# A nanobody on the helical face of barrier-to-autointegration factor

The surface that this nanobody covered on barrier-to-autointegration factor, a small DNA-binding protein, was centred on a helix rich in leucine and valine. An arginine and a short glycine–phenylalanine loop formed one edge of the site, and a neighbouring helix added a tryptophan and an aspartate.

Target sequence: MWLPRAGLSSIKMTTSQKHRDFVAEPMGEKPVGSLAGIGEVLGKKLEERGFDKAYVVLGQFLVLKKDEDLFREWLKDTCGANAKQSRDCFGCLREWCDAFL

Starting nanobody: EVQLVESGGGVVQPGRSLRLSCAASGFQGDDDLVHWVRQAPGKGLEWIGNIFEDGTTNYNPSLKSLVTISRDDSTNTLYLQMNSLRAEDTAIYYCARIDHKPSKDDRRSRITFYWGKGTLVTVSS

Backbone model:
Amino acid sequence: MWLPRAGLSSIKMTTSQKHRDFVAEPMGEKPVGSLAGIGEVLGKKLEERGFDKAYVVLGQFLVLKKDEDLFREWLKDTCGANAKQSRDCFGCLREWCDAFL
Amino acid sequence: EVQLVESGGGVVQPGRSLRLSCAASGFQGDDDLVHWVRQAPGKGLEWIGNIFEDGTTNYNPSLKSLVTISRDDSTNTLYLQMNSLRAEDTAIYYCARIDHKPSKDDRRSRITFYWGKGTLVTVSS
Repeated sequence: MWLPRAGLSSIKMTTSQKHRDFVAEPMGEKPVGSLAGIGEVLGKKLEERGFDKAYVVLGQFLVLKKDEDLFREWLKDTCGANAKQSRDCFGCLREWCDAFL
Repeated sequence: EVQLVESGGGVVQPGRSLRLSCAASGFQGDDDLVHWVRQAPGKGLEWIGNIFEDGTTNYNPSLKSLVTISRDDSTNTLYLQMNSLRAEDTAIYYCARIDHKPSKDDRRSRITFYWGKGTLVTVSS
């Protein structure tokens, strides 16, 4: 158990195994469905629009300057992601970037 | 070596059309995905759309009826056509590209993001 610092507005205490697996190594040519929050249904919708690899979605994240609201709205508009799915995908890409960029 | 150069901006009257260009050179990757974005004075960034090497385009739903992105492979140039311009379309317009090079025996990622300098469009009577 660890104690959050006083005054923190939020701390994400758990992530999925999918999230942990993704951020543990460079993404390489991994399919878009490797991203946390992106299952088979959302992955197919993204692939239909050309976003077939995780790094293509990373490109969108970067062009939006890693802005949470802009990225999550884009993901919702593009593949219908709900609030949890878009938050998970955003967090996954953010943590990956912190580790490897 | 690597360059993204936007051009075609300027002052234009409301209701008119304008075509912006993005010339790309020096890229080494095979992935040819380019984005257009804009930023109006005092406003946040707004994604306009993208175009893939195969010509597939995606657009910001709020701008889809006003813009068309296209490419000319013979000149390695991308275009943003904007129609029925309004004062709220006044912004600096940028093109941007991710370059991804596969790693051979190196586990470090070779992802580089390139952003042009921008071209100013002012829509004014």

All structures and outcomes described here came from model predictions, and none from experiment. Residues are numbered sequentially along each chain, not by an antibody scheme.

The binder's framework lay against the target, with L45 on target L64, W47 on Q60, L64 and W74, P61 on D77, and W115 on V63 and K65. Among its complementarity-determining regions (CDRs), CDR1 met the central helix and CDR2 covered the edge loop. CDR3 ran along the helix, where its I98 rested on target G59. Each mutant of the binder was made from the best design so far, called the baseline, and compared with it.

## The edge loop and the adjoining helix

The first mutant carried F52→H in CDR2, where the phenylalanine had packed against target G50, F51 and V56. It ranked far worse than the baseline, and no reliable bound pose emerged. Histidine keeps a flat ring but is smaller and more polar, which probably suited this nonpolar patch poorly.

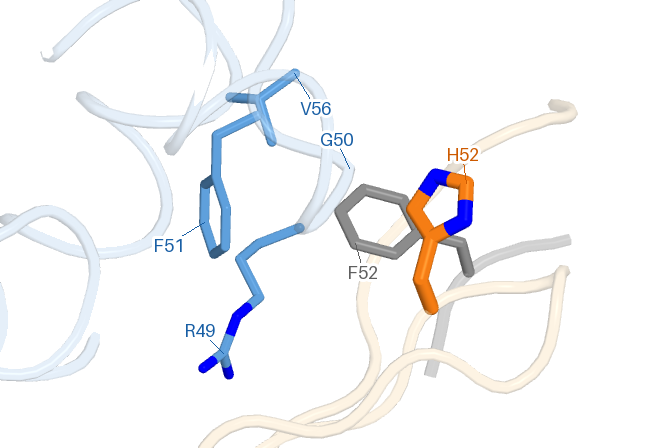
Binder F52→H is shown beside target R49, G50, F51 and V56, with the old side chain in gray, the new one in orange and the target's residues in blue. Dashes in these pictures mark polar contacts in a single prediction; a bond that most other predictions lack is treated as absent in the text.

In CDR3, I111→M replaced an isoleucine that rested on target L58. The modelled interface deteriorated sharply. Methionine kept L58 and also reached target Y55 and L101, while binder F52 lost its contact with target F51. That loss, or the cost of ordering a flexible side chain, may have outweighed the wider reach.

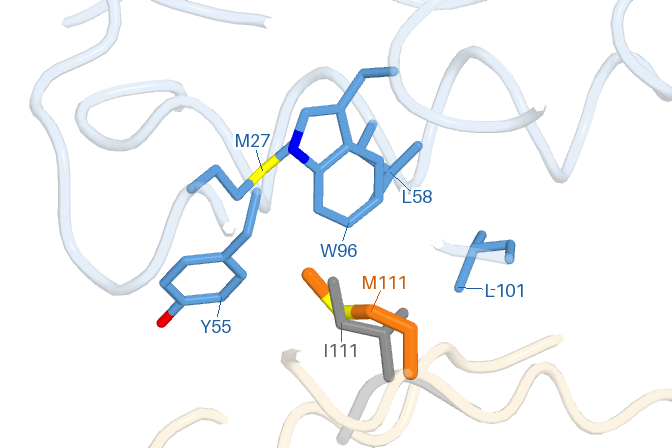
Binder I111→M is shown among target M27, Y55, L58, W96 and L101.

A double mutant combined F52→S and I111→W, altering both the ring on the edge loop and the isoleucine on target L58. The pair was predicted to impair binding severely, and the complex could not be modelled with confidence. Serine removes most of a nonpolar side chain and tryptophan adds considerable bulk, so either could have been responsible.

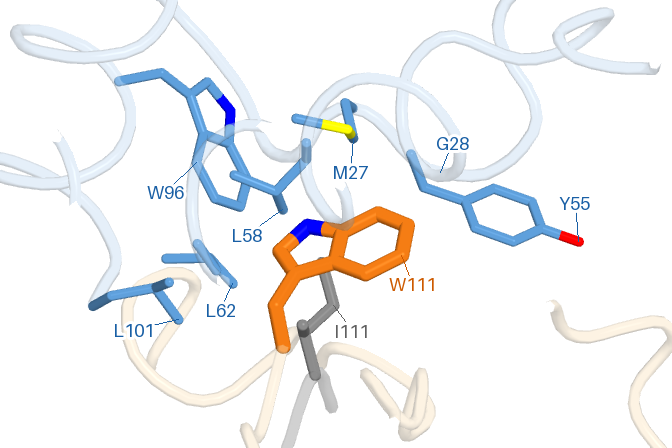
Binder I111→W is overlaid on the baseline pose near target M27, Y55, L58, L62, W96 and L101.

F52→E put a carboxylate in place of the ring that had covered target G50, F51 and V56. This mutant ranked far below the baseline and had no dependable pose. Although target R49 lay nearby as a possible partner, a charge on this patch would probably have lost its hydration with little in return.

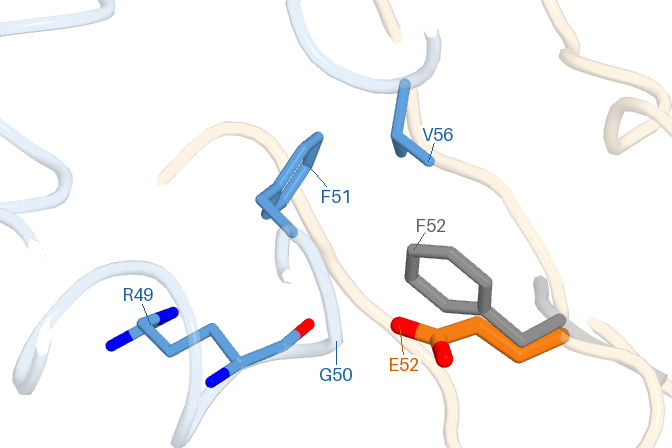
Binder F52→E is laid onto the baseline pose beside target R49, G50, F51 and V56.

## CDR1 and the rim at target R49

L33→E in CDR1 came with R107→K in CDR3. The leucine had only grazed target V56, and the arginine had only grazed target P26. Together the mutations were predicted to impair binding greatly, leaving the binder's placement uncertain. A new charge near V56 was a plausible cause, but the lysine's share could not be separated out.

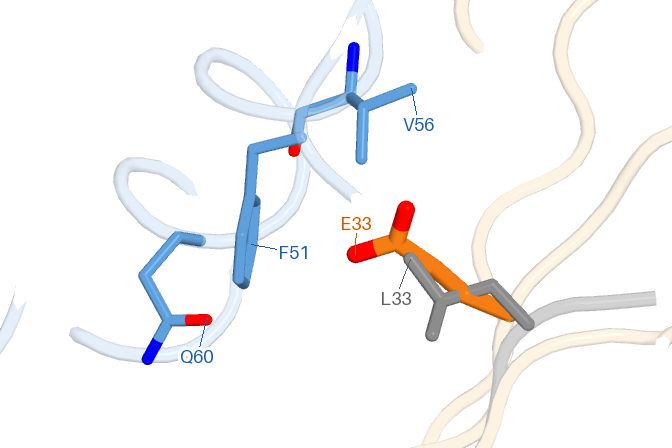
Binder L33→E is superimposed on the baseline pose with target F51, V56 and Q60.

The next mutant paired H35→Q in CDR1 with N58→E in CDR2. The histidine had lain against target Q60 and V63, while the asparagine had packed against target R49 and hydrogen-bonded to both its backbone and its side chain. The design ranked much worse, with no trustworthy pose. Glutamate might attract an arginine, but its side chain cannot donate a hydrogen bond to a backbone carbonyl as asparagine's can. Loss of the histidine ring may also have mattered.

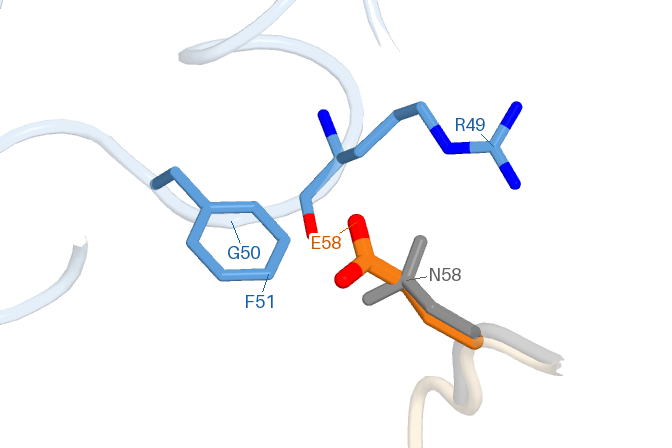
Binder N58→E is placed on the baseline pose next to target R49, G50 and F51.

N58→L changed that same partner of target R49 on its own. Predicted binding was strongly impaired, and the model settled on no clear arrangement. Leucine is close to asparagine in size and branching but lacks its amide, which suggested that the polar bonds to R49 were what this position supplied.

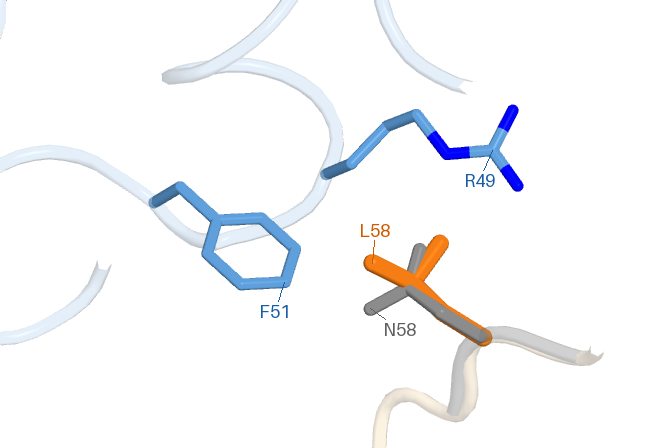
Binder N58→L is overlaid on the baseline pose with target R49 and F51.

## The patch formed by target G50, F51 and V56

F52→V substituted a short, branched side chain for the ring that spanned this patch. The modelled interface deteriorated markedly. Valine touched only target G50, and elsewhere binder L45 came away from target L64. Nonpolar character alone was apparently insufficient without the reach of the ring.

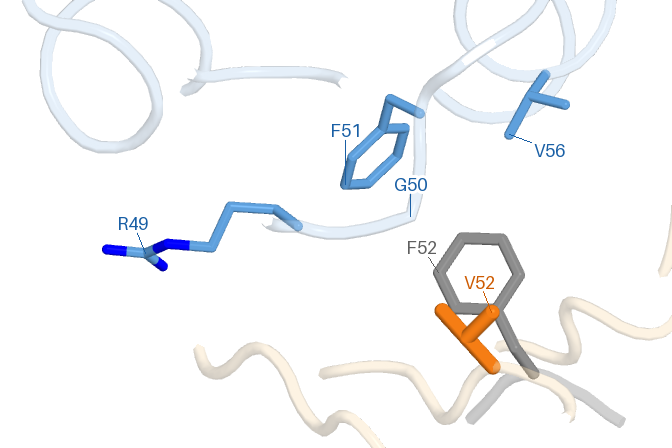
Binder F52→V is shown with target R49, G50, F51 and V56.

F52→L, on the same patch, was combined with P102→L in CDR3, where the proline had brushed target E29. This mutant ranked far worse and yielded no credible pose. Leucine lacks a flat aromatic face, and removing a proline may have loosened CDR3, but neither effect was isolated.

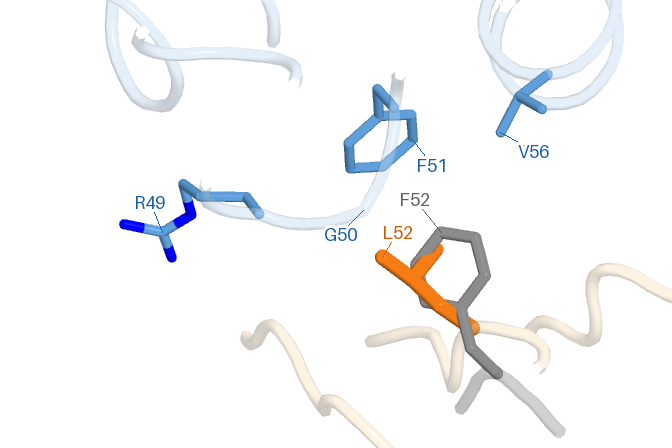
Binder F52→L is laid onto the baseline pose against target R49, G50, F51 and V56.

F52→L was then paired with D31→E, which lengthened a CDR1 aspartate in marginal contact with target Y55. The combination was predicted to impair binding heavily, and its contacts could not be assigned reliably. Suspicion fell on the leucine because it was shared with the preceding mutant, although it was never tested alone.

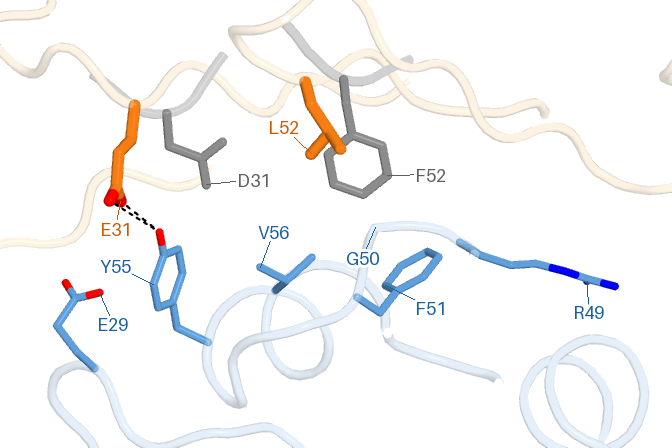
Binder F52→L and D31→E are shown with target E29, R49, G50, F51, Y55 and V56.

Another mutant joined F52→N with R107→G, replacing both the ring on the patch and the CDR3 arginine that skimmed target P26. It fell far behind the baseline in rank, without a well-defined complex. A small amide would probably have covered the patch poorly, and glycine may have made CDR3 more mobile.

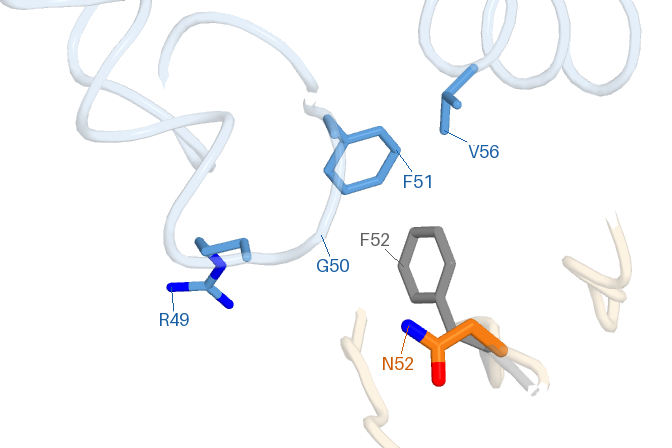
Binder F52→N from the double mutant is superimposed on the baseline pose near target R49, G50, F51 and V56.

F52→Y kept the ring that lay on target G50, F51 and V56 and added a hydroxyl. The predicted impairment of binding was large, and no pose was secure enough to show why. One possibility was that the ring's tip had neither room nor a partner for a polar group.

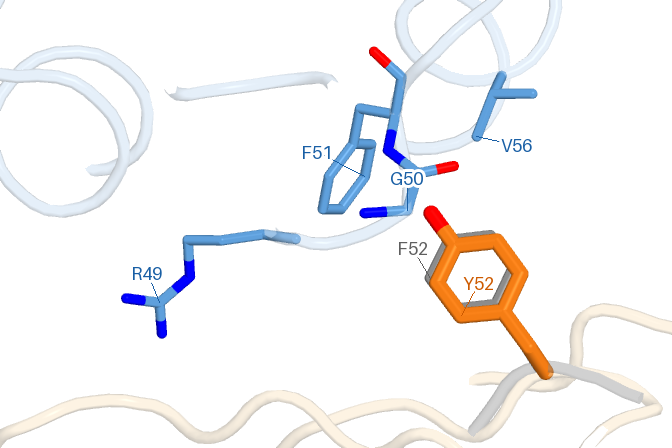
Binder F52→Y is placed on the baseline pose beside target R49, G50, F51 and V56.

F52→N was also made alone, removing the ring from the patch while binder R107 stayed in place. It ranked far worse, again with an unresolved pose, so the asparagine was damaging even without the glycine. Taken together, the variants at this position suggested a need for the size, flatness and nonpolar surface of phenylalanine all at once.

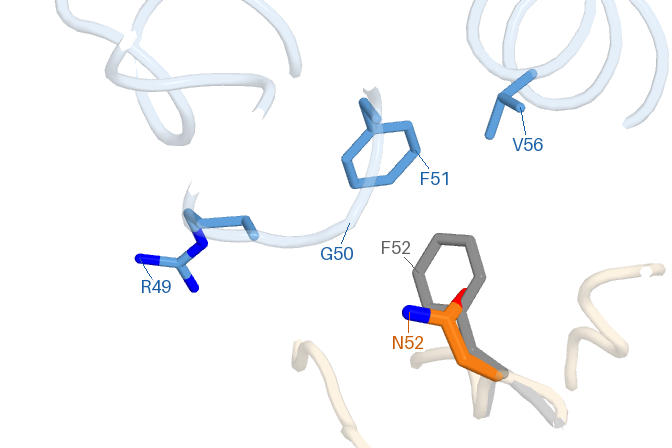
The single binder mutation F52→N is overlaid on the baseline pose with target R49, G50, F51 and V56.

## CDR3 along the central helix

The baseline was still the starting nanobody when F113→K replaced a CDR3 ring that sat on target L62 and V63. The mutation was predicted to impair binding severely, and the binder could not be placed with any certainty. Those aliphatic side chains probably offered nothing to compensate for burying a charged amine.

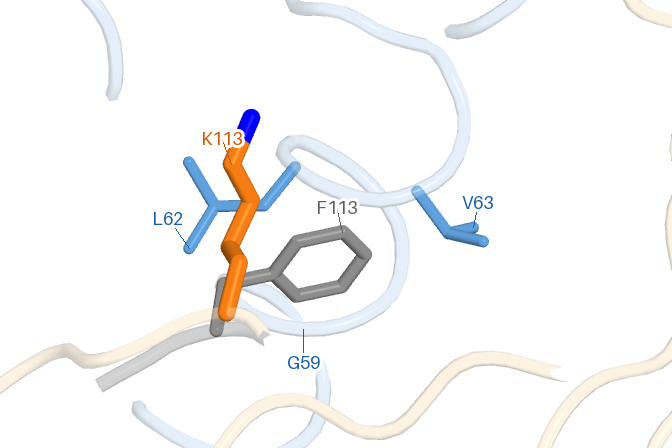
Binder F113→K is laid onto the baseline pose over target G59, L62 and V63.

H100→Y enlarged a CDR3 residue that had packed against target Y55. The modelled interface improved, and this mutant became the baseline. Tyrosine retained Y55, extended to target M27, G28 and W96, and formed a hydrogen bond with the G28 backbone. Elsewhere, binder I98 gained contact with target L62, while binder H35 lost target Q60 and binder I111 lost target L58. The longer aromatic side chain seemed to bridge the helix and a nearby target loop, where an accessible backbone could satisfy its hydroxyl.

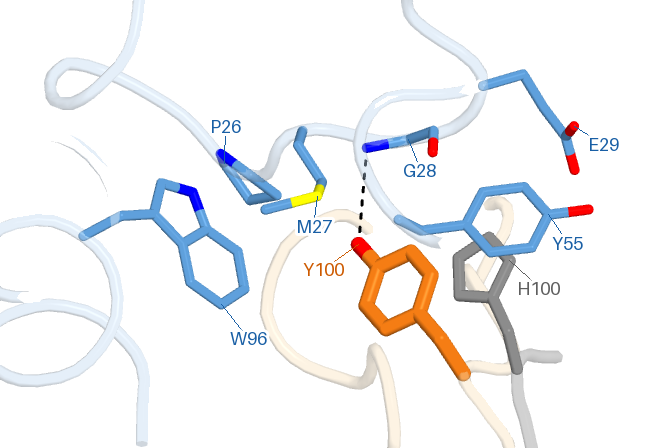
Binder H100→Y is shown among target P26, M27, G28, E29, Y55 and W96.

With Y100 retained, S109→V and I111→V were introduced together in CDR3. In this baseline the serine made only glancing contact with target P26, and the isoleucine lay against target L62 and L101. The mutant ranked better, and both mutations were kept. Binder V109 packed against target W96 and made a backbone-to-backbone hydrogen bond with target F100, while V111 preserved the isoleucine's partners. Valine favors an extended backbone and may have helped align this stretch with the target's C-terminal end. The new contacts appeared at position 109, but the gain could be credited only to the pair.

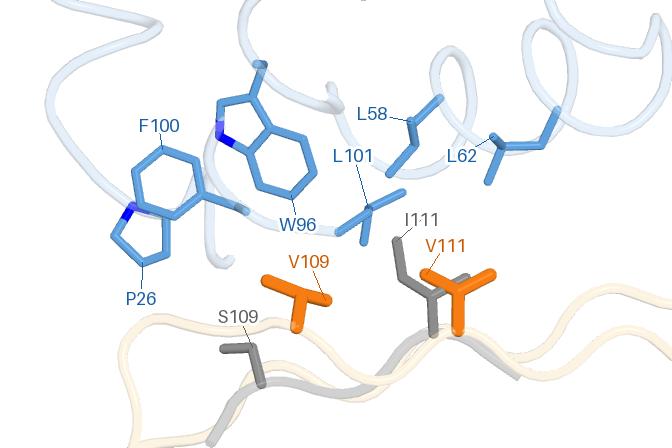
Binder S109→V and I111→V are shown with target P26, L58, L62, W96, F100 and L101.

## The interface as a whole

The best design carried H100→Y, S109→V and I111→V. It ranked far better than the starting nanobody, and its interface was predicted with confidence.

Final nanobody: EVQLVESGGGVVQPGRSLRLSCAASGFQGDDDLVHWVRQAPGKGLEWIGNIFEDGTTNYNPSLKSLVTISRDDSTNTLYLQMNSLRAEDTAIYYCARIDYKPSKDDRRVRVTFYWGKGTLVTVSS

In this complex, binder Y100 lay against target M27, Y55 and L58 and kept its bond to the G28 backbone. Unmutated CDR3 arginines also took part. Binder R107 hydrogen-bonded to the backbone of target A24 and rested on target F100, and binder R108 bonded to the backbones of target A99 and L101.

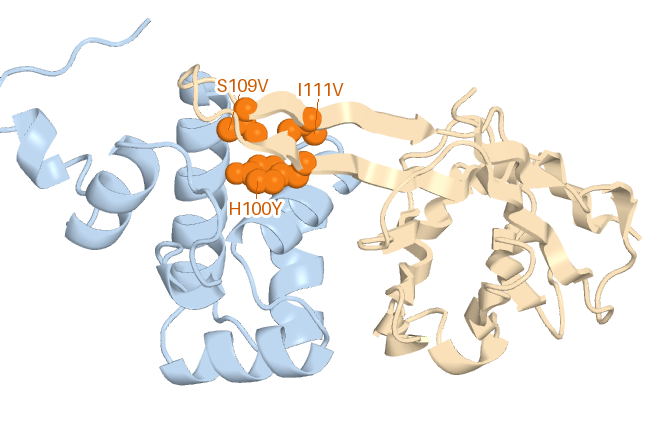
The whole final complex is shown with the target in pale blue, the binder in pale orange and the side chains that differ from the start as orange spheres.

The predictions favored a binder that covered the central helix with largely nonpolar side chains and made hydrogen bonds around its margins. In CDR2 they favored phenylalanine at 52 over target G50, F51 and V56, and asparagine at 58 against target R49. In CDR3 they favored phenylalanine at 113 on target L62, tyrosine at 100 reaching the G28 backbone, and the valine pair at 109 and 111 beside the target's C-terminal end. Binder W47, I98 and W115 added packing, although no alternatives were tried there. The changes to avoid, on these predictions, were smaller, polar or charged residues at 52, and even tyrosine there, along with loss of the amide at 58, methionine at 111 and lysine at 113.